The starting design is an 83-residue helical minibinder that sits against the surface loops of its target, the putative quorum-quenching lactonase YtnP. All structures and outcomes here come from prediction rather than measurement.

Target sequence: MKQIRIGDITIDAVIEREGPWRRPQDFFPAYDDAVFKHHLKTMEPEVFDATSGLMMITYQTFVVRTPRYTILVDTCTGEDKGHPPPFDFPGKERWRNELFPLGVSFEQIDYVFCTHLHIDHTGWNTTLRDGRWVPTFPNAKYVFHKREYAAWEAEHARGANPPGTVFRDNCLPIVEAGQALLVDDDYALDDTVTLTPTPGHSPCHCCVNIVSKGQRAVVAGDLMHHVIQCREVDWSAKPDWDPKQSAVSRRKFFASVAETDTLILPIHFPAPTVGLIKADGDRFDYRFKRE

Starting design: MSKEERVKVLAKEFKEVLDSGADEEELEKFLEKKGKLVSDTNYKEFKELFMKYLKEFGVDVDWDEFEEFLDEFFFEYYLEHGR

In silico complex, binder last:
């Protein structure tokens, strides 16, 4: 993704990894081969690797710079976590090597927004120092929706997250350091950055709204993982917490932005990443913004 | 009991289930039930210790295939229970 501008705000992508990831038949329980192959004929080439038969997926952070703040939205998988494949991939230093040339140090981060508290959205929240997980961004406030946090706190308390607990390593140390902001549905950082709950993929997944000088963008997190979910809105991802609610949230979101100038930034979409939602009868389509 | 000793006990119990003629589904049910007991590790550390102790107990399997089985099981487990 090339840098985009939303009024007085800039958004850059910092990539942790990109490329082939999983077969669509393994990721979408509703997968139908004839339906997928039909849509593939008109899909843009960036989204599917025909040689491997794998969907193209990117792990990335969006760096949002307002006149007042430097903000990260989601923090990928991070280093030293000891996660299973495919979360244990090499070369995670790419994330730092793309961040620092933007002129952004860890100390300069004012806020970290987590769209939700999954393994691939919270990893750089913490760094391992002398056997302990500490906040990576010492001056940041980390914005977690209070219902998202509570749900994963409850799962952790039930022992539901062995052996490597994402909540334990990526979220709990932030709270213990006094750096967490547990926020409600109507949270606004200011008049430029706000949240919208879009539950289903996780208990309280949120999109991050960015508005400046009448221009709009939305960081959509994992509301969708692939362009196929615009055309087949009910194709919820296997990892969805509530796949029915996820589809409801996805359809509501698409209807709200279809045929508008609102730029969409889905966390997992390959470059050029940014696009627009178009209406197509009772379905939708994703149009990448090309330069 | 140390985390190493807990993983060793788990490996011994798993060997007993394996020696009883358990199929893949039964092994997965064992891991699902018992995996929660090793919450003070991470997956990489758990896998290294678990495979080490299974080898020490004389378990004879295709270790590449077994590692793939563990990786797939715990990947799905992270998706369902532990993210």
């Amino acid at each position: 993704m090339k840098q985009i501008r939303i009024g007085d705000i800039t958004i850059d992508a910092v990539i942790e990894r990109e490329g082939p990831w999983r077969r669509p038949q393994d990721f979408f329980p509703a997968y139908d081969d004839a339906v997928f192959k039909h849509h593939l004929k008109t899909m843009e080439p960036e989204v599917f690797d025909a040689t491997s038969g794998l969907m193209m997926i990117t792990y990335q952070t969006f760096v949002v710079r307002t006149p007042r703040y430097t903000i990260l939205v989601d923090t990928c998988t991070g280093e030293d976590k000891g996660h299973p494949p495919p979360f244990d991939f090499p070369g995670k230093e790419r994330w730092r090597n793309e961040l620092f040339p933007l002129g952004v140090s860890f100390e300069q981060i004012d806020y970290v927004f987590c769209t939700h508290l999954h393994i691939d959205h919270t990893g750089w929240n913490t760094t391992l120092r002398d056997g302990r997980w500490v906040p990576t961004f010492p001056n940041a406030k980390y914005v977690f929706h209070k219902r998202e946090y509570a749900a994963w706190e409850a799962e952790h308390a039930r022992g539901a997250n062995p052996p490597g607990t994402v909540f334990r390593d990526n979220c709990l140390p932030i709270v213990e350091a006094g750096q967490a902001l547990l926020v409600d549905d109507d949270y606004a950082l200011d008049d430029t950055v706000t949240l919208t709950p879009t539950p289903g993929h996780s208990p309280c997944h949120c999109c991050v709204n960015i508005v400046s000088k009448g221009q709009r963008a939305v960081v959509a997190g994992d509301l969708m993982h692939h362009v196929i979910q615009c055309r087949e809105v009910d194709w919820s991802a296997k990892p969805d917490w509530d796949p029915k609610q996820s589809a409801v949230s996805r359809r509501k979101f698409f209807a709200s932005v279809a045929e508008t100038d609102t730029l969409i930034l889905p966390i997992h979409f390959p470059a050029p990443t940014v696009g627009l939602i178009k209406a197509d009868g009772d379905r939708f389509d994703y149009r990448f913004k090309r330069e | 009991m140390s985390k190493e000793e807990r993983v060793k006990v788990l490996a011994k119990e798993f060997k007993e289930v394996l020696d009883s003629g358990a199929d893949e589904e039964e092994l997965e049910k064992f891991l699902e039930k018992k995996g929660k007991l090793v919450s003070d590790t991470n997956y990489k550390e758990f896998k290294e210790l678990f495979m080490k102790y299974l080898k020490e107990f004389g378990v004879d399997v295709d270790w590449d295939e077994f590692e793939e089985f563990l990786d797939e099981f715990f990947f799905e487990y992270y998706l369902e229970h532990g993210r």

The binder's fourth helix supplies most of the interface. Its Phe74, Tyr77 and Tyr78 lie along the target loop around Pro162 and Pro163, while its Asp71, Phe75 and Tyr78 meet the target's Pro84–Phe87 stretch. Binder Glu76 forms salt bridges with target Arg22 and Lys238, and the start of the third helix hydrogen-bonds to target Gly82. Each variant is compared with the parent, meaning the best design so far.

## Lys36→Gln

Binder Lys36, in the second helix, only grazes target Pro162. The Lys36→Gln variant's predicted binding parallels the parent's, so lysine stays. Glutamine just brushes the target's Arg158–Asn161 stretch, which suggests that neither polar side chain contributes much.

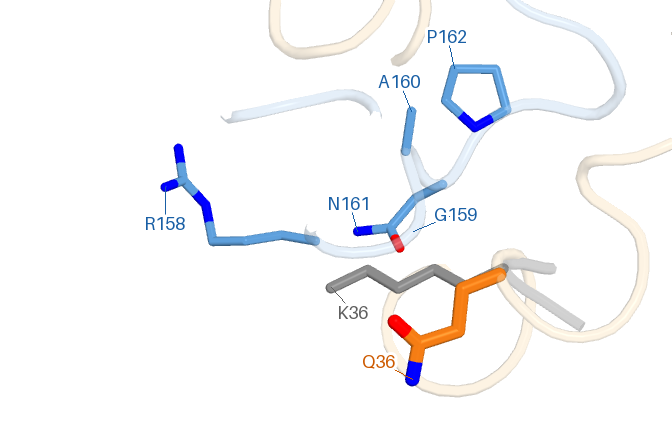
Lys36→Gln beside target Arg158–Pro162, with the old side chain in gray, the new one in orange and target residues in blue. These views use one predicted model apiece and draw its polar contacts as dashes; some don't hold up in repeat predictions, and the text doesn't count them.

## Ser39→Gly

Binder Ser39, in a loop, makes a backbone hydrogen bond to target Arg168. Predicted affinity with Ser39→Gly shows no real departure from the parent, which is kept. Glycine makes the same bond, so the serine side chain is probably dispensable here.

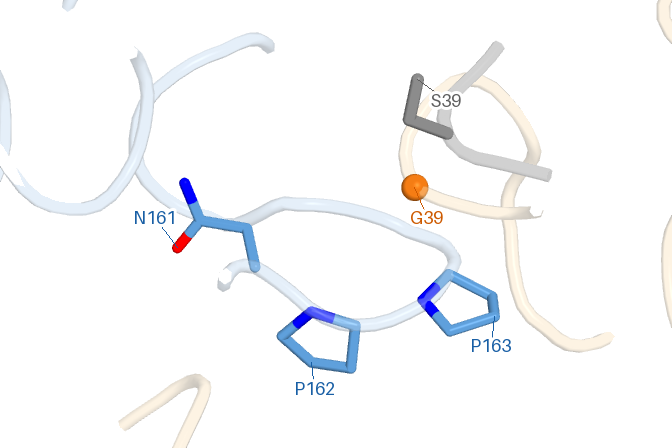
Ser39→Gly near target Asn161, Pro162 and Pro163.

## Gly35→Leu + Lys36→Ile

Both of these second-helix residues make only glancing contact with target Pro162. Per the model, Gly35→Leu + Lys36→Ile probably enhances recognition of the target, and the variant becomes the parent.

Binder Leu35 now rests on target Pro162, and binder Ile36 on target Gly159. Proline and glycine offer surfaces that aliphatic side chains can cover, a plausible source of the gain, though neither replacement can be credited alone.

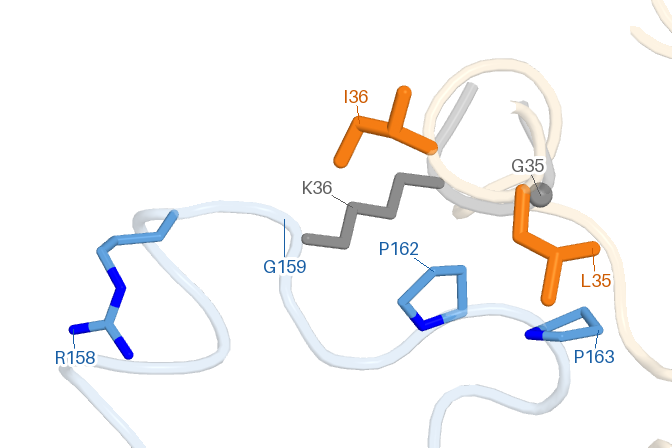
Gly35→Leu + Lys36→Ile with target Arg158, Gly159, Pro162 and Pro163.

## Tyr43→Leu + Lys44→Arg

These third-helix residues both hydrogen-bond to target Gly82, backbone to backbone, and the tyrosine lies against target His83 and Pro84. Should Tyr43→Leu + Lys44→Arg be made, recognition is predicted to deteriorate sharply, so the parent stands.

The variant cannot be placed reliably on the target, leaving no new contacts to interpret. The aromatic ring may help hold this backbone in position, but the arginine could also be responsible.

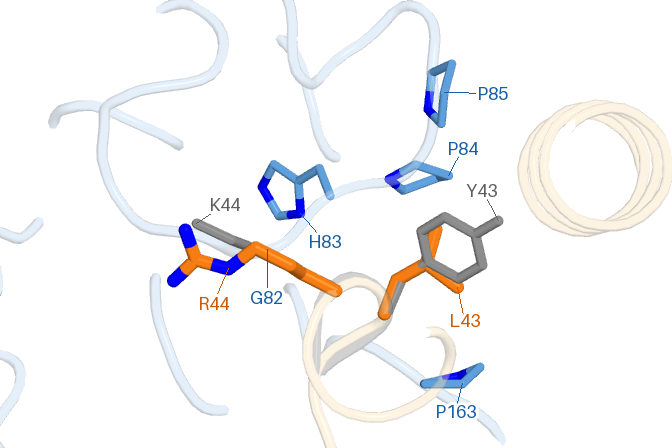
Tyr43→Leu + Lys44→Arg with target Gly82–Pro85 and Pro163.

## Ile36→Lys + Thr41→Val + Gly82→Val + Arg83→Trp

In the parent, Ile36 touches target Gly159 and loop residue Thr41 skims target Pro163. At the binder's C-terminus, Gly82 now has no stable contact and Arg83 leans on target Trp152. In this model, the four replacements appear to leave the binder better at binding, and all are carried forward.

Binder Trp83 settles among target Trp21, Phe27, Phe87, Ile119 and Pro239. It hydrogen-bonds to target Tyr59 and Asp120, with backbone bonds to target His118 and His201. Binder Val82 contacts target Ile119, Pro163 and Val166, and bonds to the backbone of that isoleucine. Binder Lys36 and Val41 hardly reach the target, so filling this largely hydrophobic pocket is the likeliest explanation, although the replacements are not separated here.

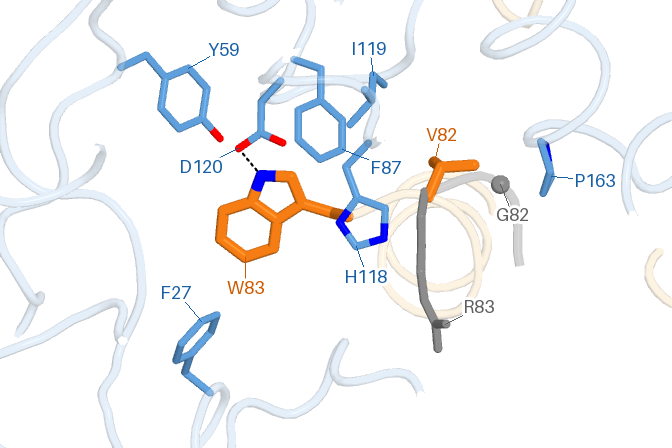
Gly82→Val + Arg83→Trp among target Phe27, Tyr59, Phe87, His118, Ile119, Asp120 and Pro163.

## Trp83→Glu

Binder Trp83 occupies the aromatic-lined pocket and bonds to target Tyr59 and Asp120. The Trp83→Glu variant's computed binding is on a par with the parent's, and tryptophan is retained.

Glutamate hydrogen-bonds to target Trp21 and Tyr59 and forms a salt bridge with target Arg22, while binder Glu76 loses its salt bridges. The pocket apparently accepts a suitable polar network in exchange for some ring packing.

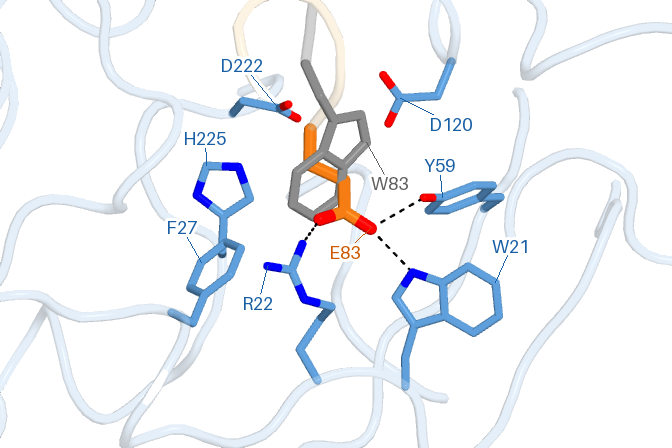
Trp83→Glu with target Trp21, Arg22, Phe27, Tyr59, Asp120 and His225.

## Phe74→Met

In the parent, fourth-helix Phe74 lies against target Pro84. Predicted affinity with Phe74→Met is an improvement, making this variant the new parent. Methionine touches the same proline, and neighbouring binder Phe75 gains contact with target Trp21. The flexible side chain may let the helix settle more comfortably.

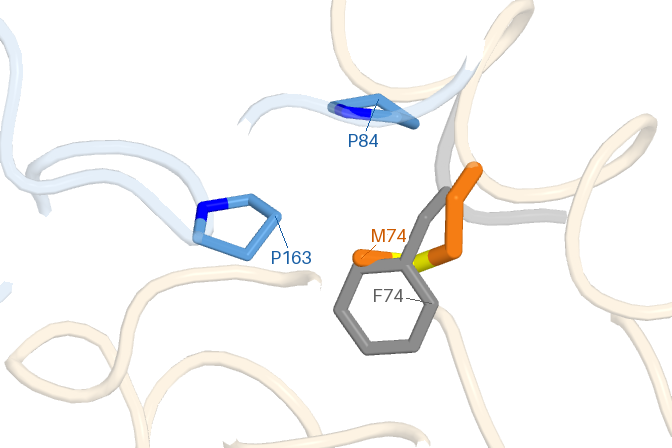
Phe74→Met with target Pro84 and Pro163.

## Trp83→Arg

Binder Trp83 is surrounded by target residues including Phe27, Phe87, His225 and His268, and still bonds to target Tyr59 and Asp120. Per the model, Trp83→Arg probably impairs recognition severely, and it is not adopted.

Arginine lies against target Pro239 and Trp241 instead, and binder Val82 loses its hold on target Ile119. Since glutamate is tolerated, loss of the ring seems an insufficient explanation. A long, positive side chain may be a poor match for a pocket bordered by target Arg22.

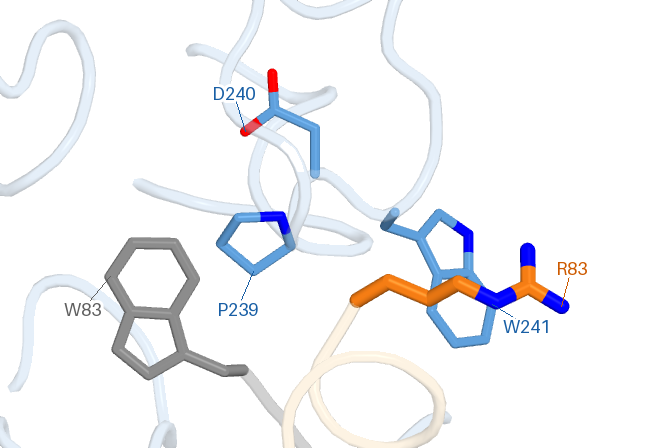
Trp83→Arg near target Pro239, Asp240 and Trp241, with the old binder laid onto the new pose.

## Val61→Ile

Binder Val61 sits in a loop with no lasting target contact. Should Val61→Ile be made, recognition is expected to continue essentially unaltered, so valine remains. Isoleucine does not engage the target either, which probably explains the indifference.

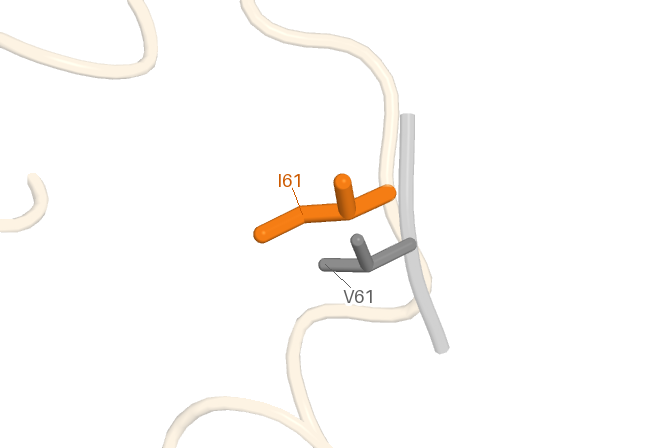
Val61→Ile, with no target residue close enough to draw.

## Lys3→Arg + Val41→Trp + Asp71→Lys + Val82→Ile

Binder Lys3, in the first helix, is near the like-charged target Arg168, and binder Val41 grazes target Thr165. In the fourth helix, Asp71 touches target Pro85, while Val82 fits against target Ile119, Pro162 and Val166. In this model, the combination appears to leave the binder much worse at binding, and it is dropped.

No dependable bound arrangement emerges, so contacts cannot identify the cause. Added bulk at binder positions 41 or 82 and charge reversal at 71 are all candidates.

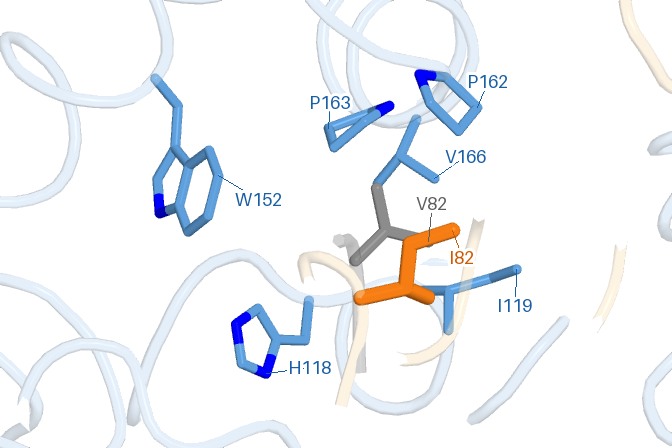
Val82→Ile with target His118, Ile119, Trp152, Pro162, Pro163 and Val166.

## Tyr77→Gly

Binder Tyr77, in the fourth helix, covers target Pro162 and Pro163. The Tyr77→Gly variant greatly underperforms the parent in predicted binding, so tyrosine stays.

Glycine makes no consistent contact, and losses spread elsewhere, including the contact of binder Trp83 with target His225. Removing the ring probably sacrifices favorable packing against proline, and glycine may also loosen the helix.

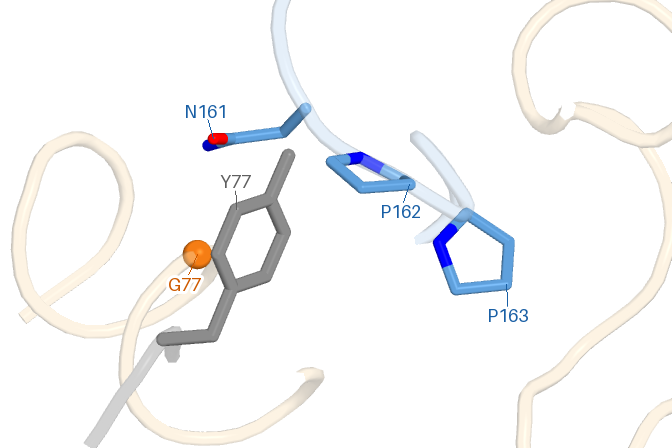
Tyr77→Gly beside target Asn161, Pro162 and Pro163.

## His81→Arg

Binder His81, near the end of the fourth helix, rests on target Pro162. Computed affinity with His81→Arg improves on the parent's, and the replacement is carried forward. Arginine only brushes target Trp152 and Asn161, so the contacts do not explain the gain.

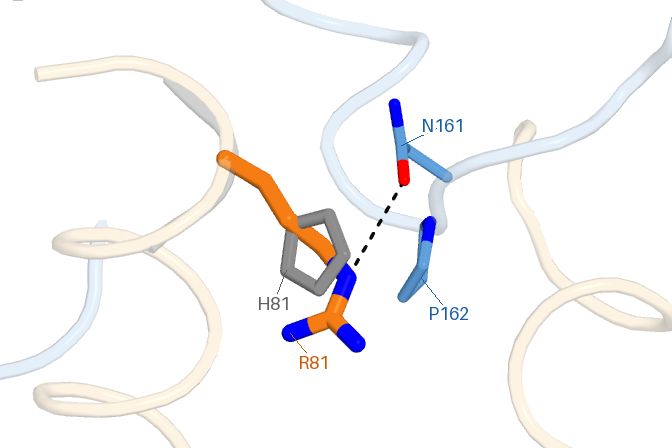
His81→Arg near target Asn161 and Pro162.

## Val38→Phe + Tyr77→Leu + Tyr78→Phe + Trp83→Leu

Binder Val38, in the second helix, has no regular target contact, whereas binder Tyr77 covers target Pro162 and Pro163. Binder Tyr78 touches target Pro84, Phe87, Ile119 and Pro163, and binder Trp83 fills the pocket. Per the model, these replacements probably impair recognition greatly, and none is kept.

The new Phe38 reaches target Pro163, but binder Leu77 disengages and binder Phe78 shifts to target Pro162. Binder Leu83 retains some pocket packing without the hydrogen bonds to target Tyr59 and Asp120. Several anchors seem to weaken together, so no single replacement can be blamed.

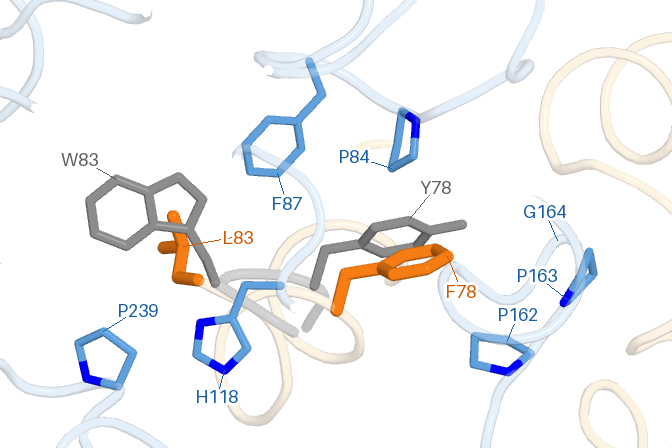
Tyr78→Phe + Trp83→Leu with target Pro84, Phe87, His118, Pro162–Gly164 and Pro239.

## Tyr78→Trp

Binder Tyr78 bridges target Pro84, Phe87, Ile119 and Pro163. Should Tyr78→Trp be made, recognition is predicted to deteriorate steeply, so the parent is unchanged.

Tryptophan keeps most of these partners but trades target Phe87 for target Pro162. Binder Ser39 loses its backbone bond to target Gly164, and binder Phe75 parts from target Trp21. The larger ring probably displaces the surrounding interface.

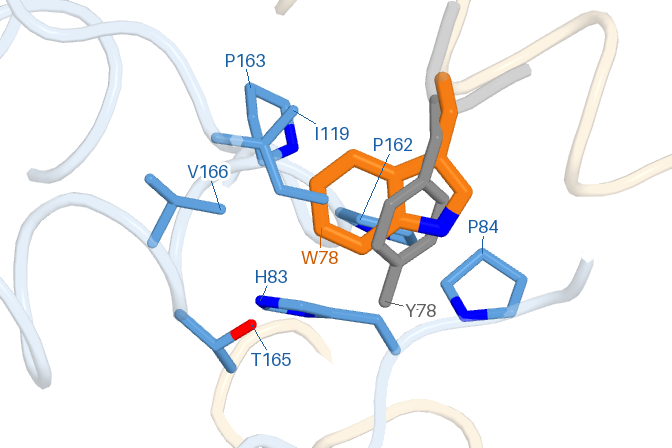
Tyr78→Trp among target His83, Pro84, Ile119, Pro162, Pro163 and Val166.

## The final design

The best design overall is the His81→Arg variant, predicted to bind far better than the start, with a confidently modelled interface. It carries Gly35→Leu + Thr41→Val + Phe74→Met + His81→Arg + Gly82→Val + Arg83→Trp.

Final sequence: MSKEERVKVLAKEFKEVLDSGADEEELEKFLEKKLKLVSDVNYKEFKELFMKYLKEFGVDVDWDEFEEFLDEFMFEYYLERVW

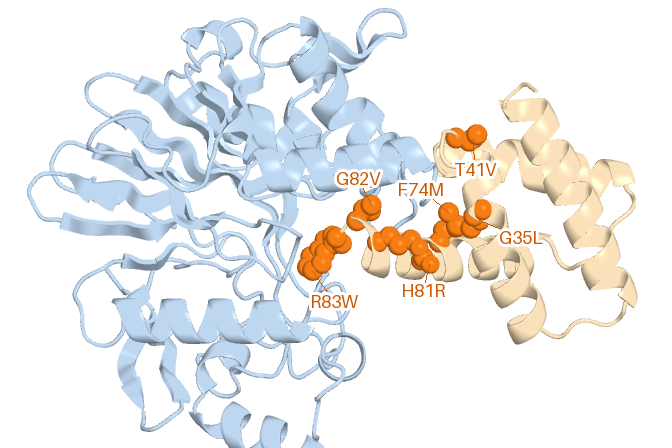
The whole final complex, with the target in pale blue, the binder in pale orange and side chains that differ from the start as orange spheres.

## What this target wants

The predictions favor a helix that runs between the target's proline-rich loops and ends in its pocket. At binder position 83, they favor a side chain that both packs and hydrogen-bonds there, as tryptophan and glutamate do. The best design precedes it with a compact valine at 82, against target Ile119.

Along that helix, they favor tyrosines at 77 and 78 against the target's prolines, methionine over phenylalanine at 74 and, for unclear reasons, arginine over histidine at 81. Binder Leu35 and the Tyr43–Lys44 pair look worth keeping, though the evidence comes only from combined replacements. Binder positions 36, 39 and 61 tolerate the single replacements tried.

The models argue against arginine at binder position 83, glycine at 77 and the extra bulk of tryptophan at 78, each of which also disturbs contacts beyond its own site.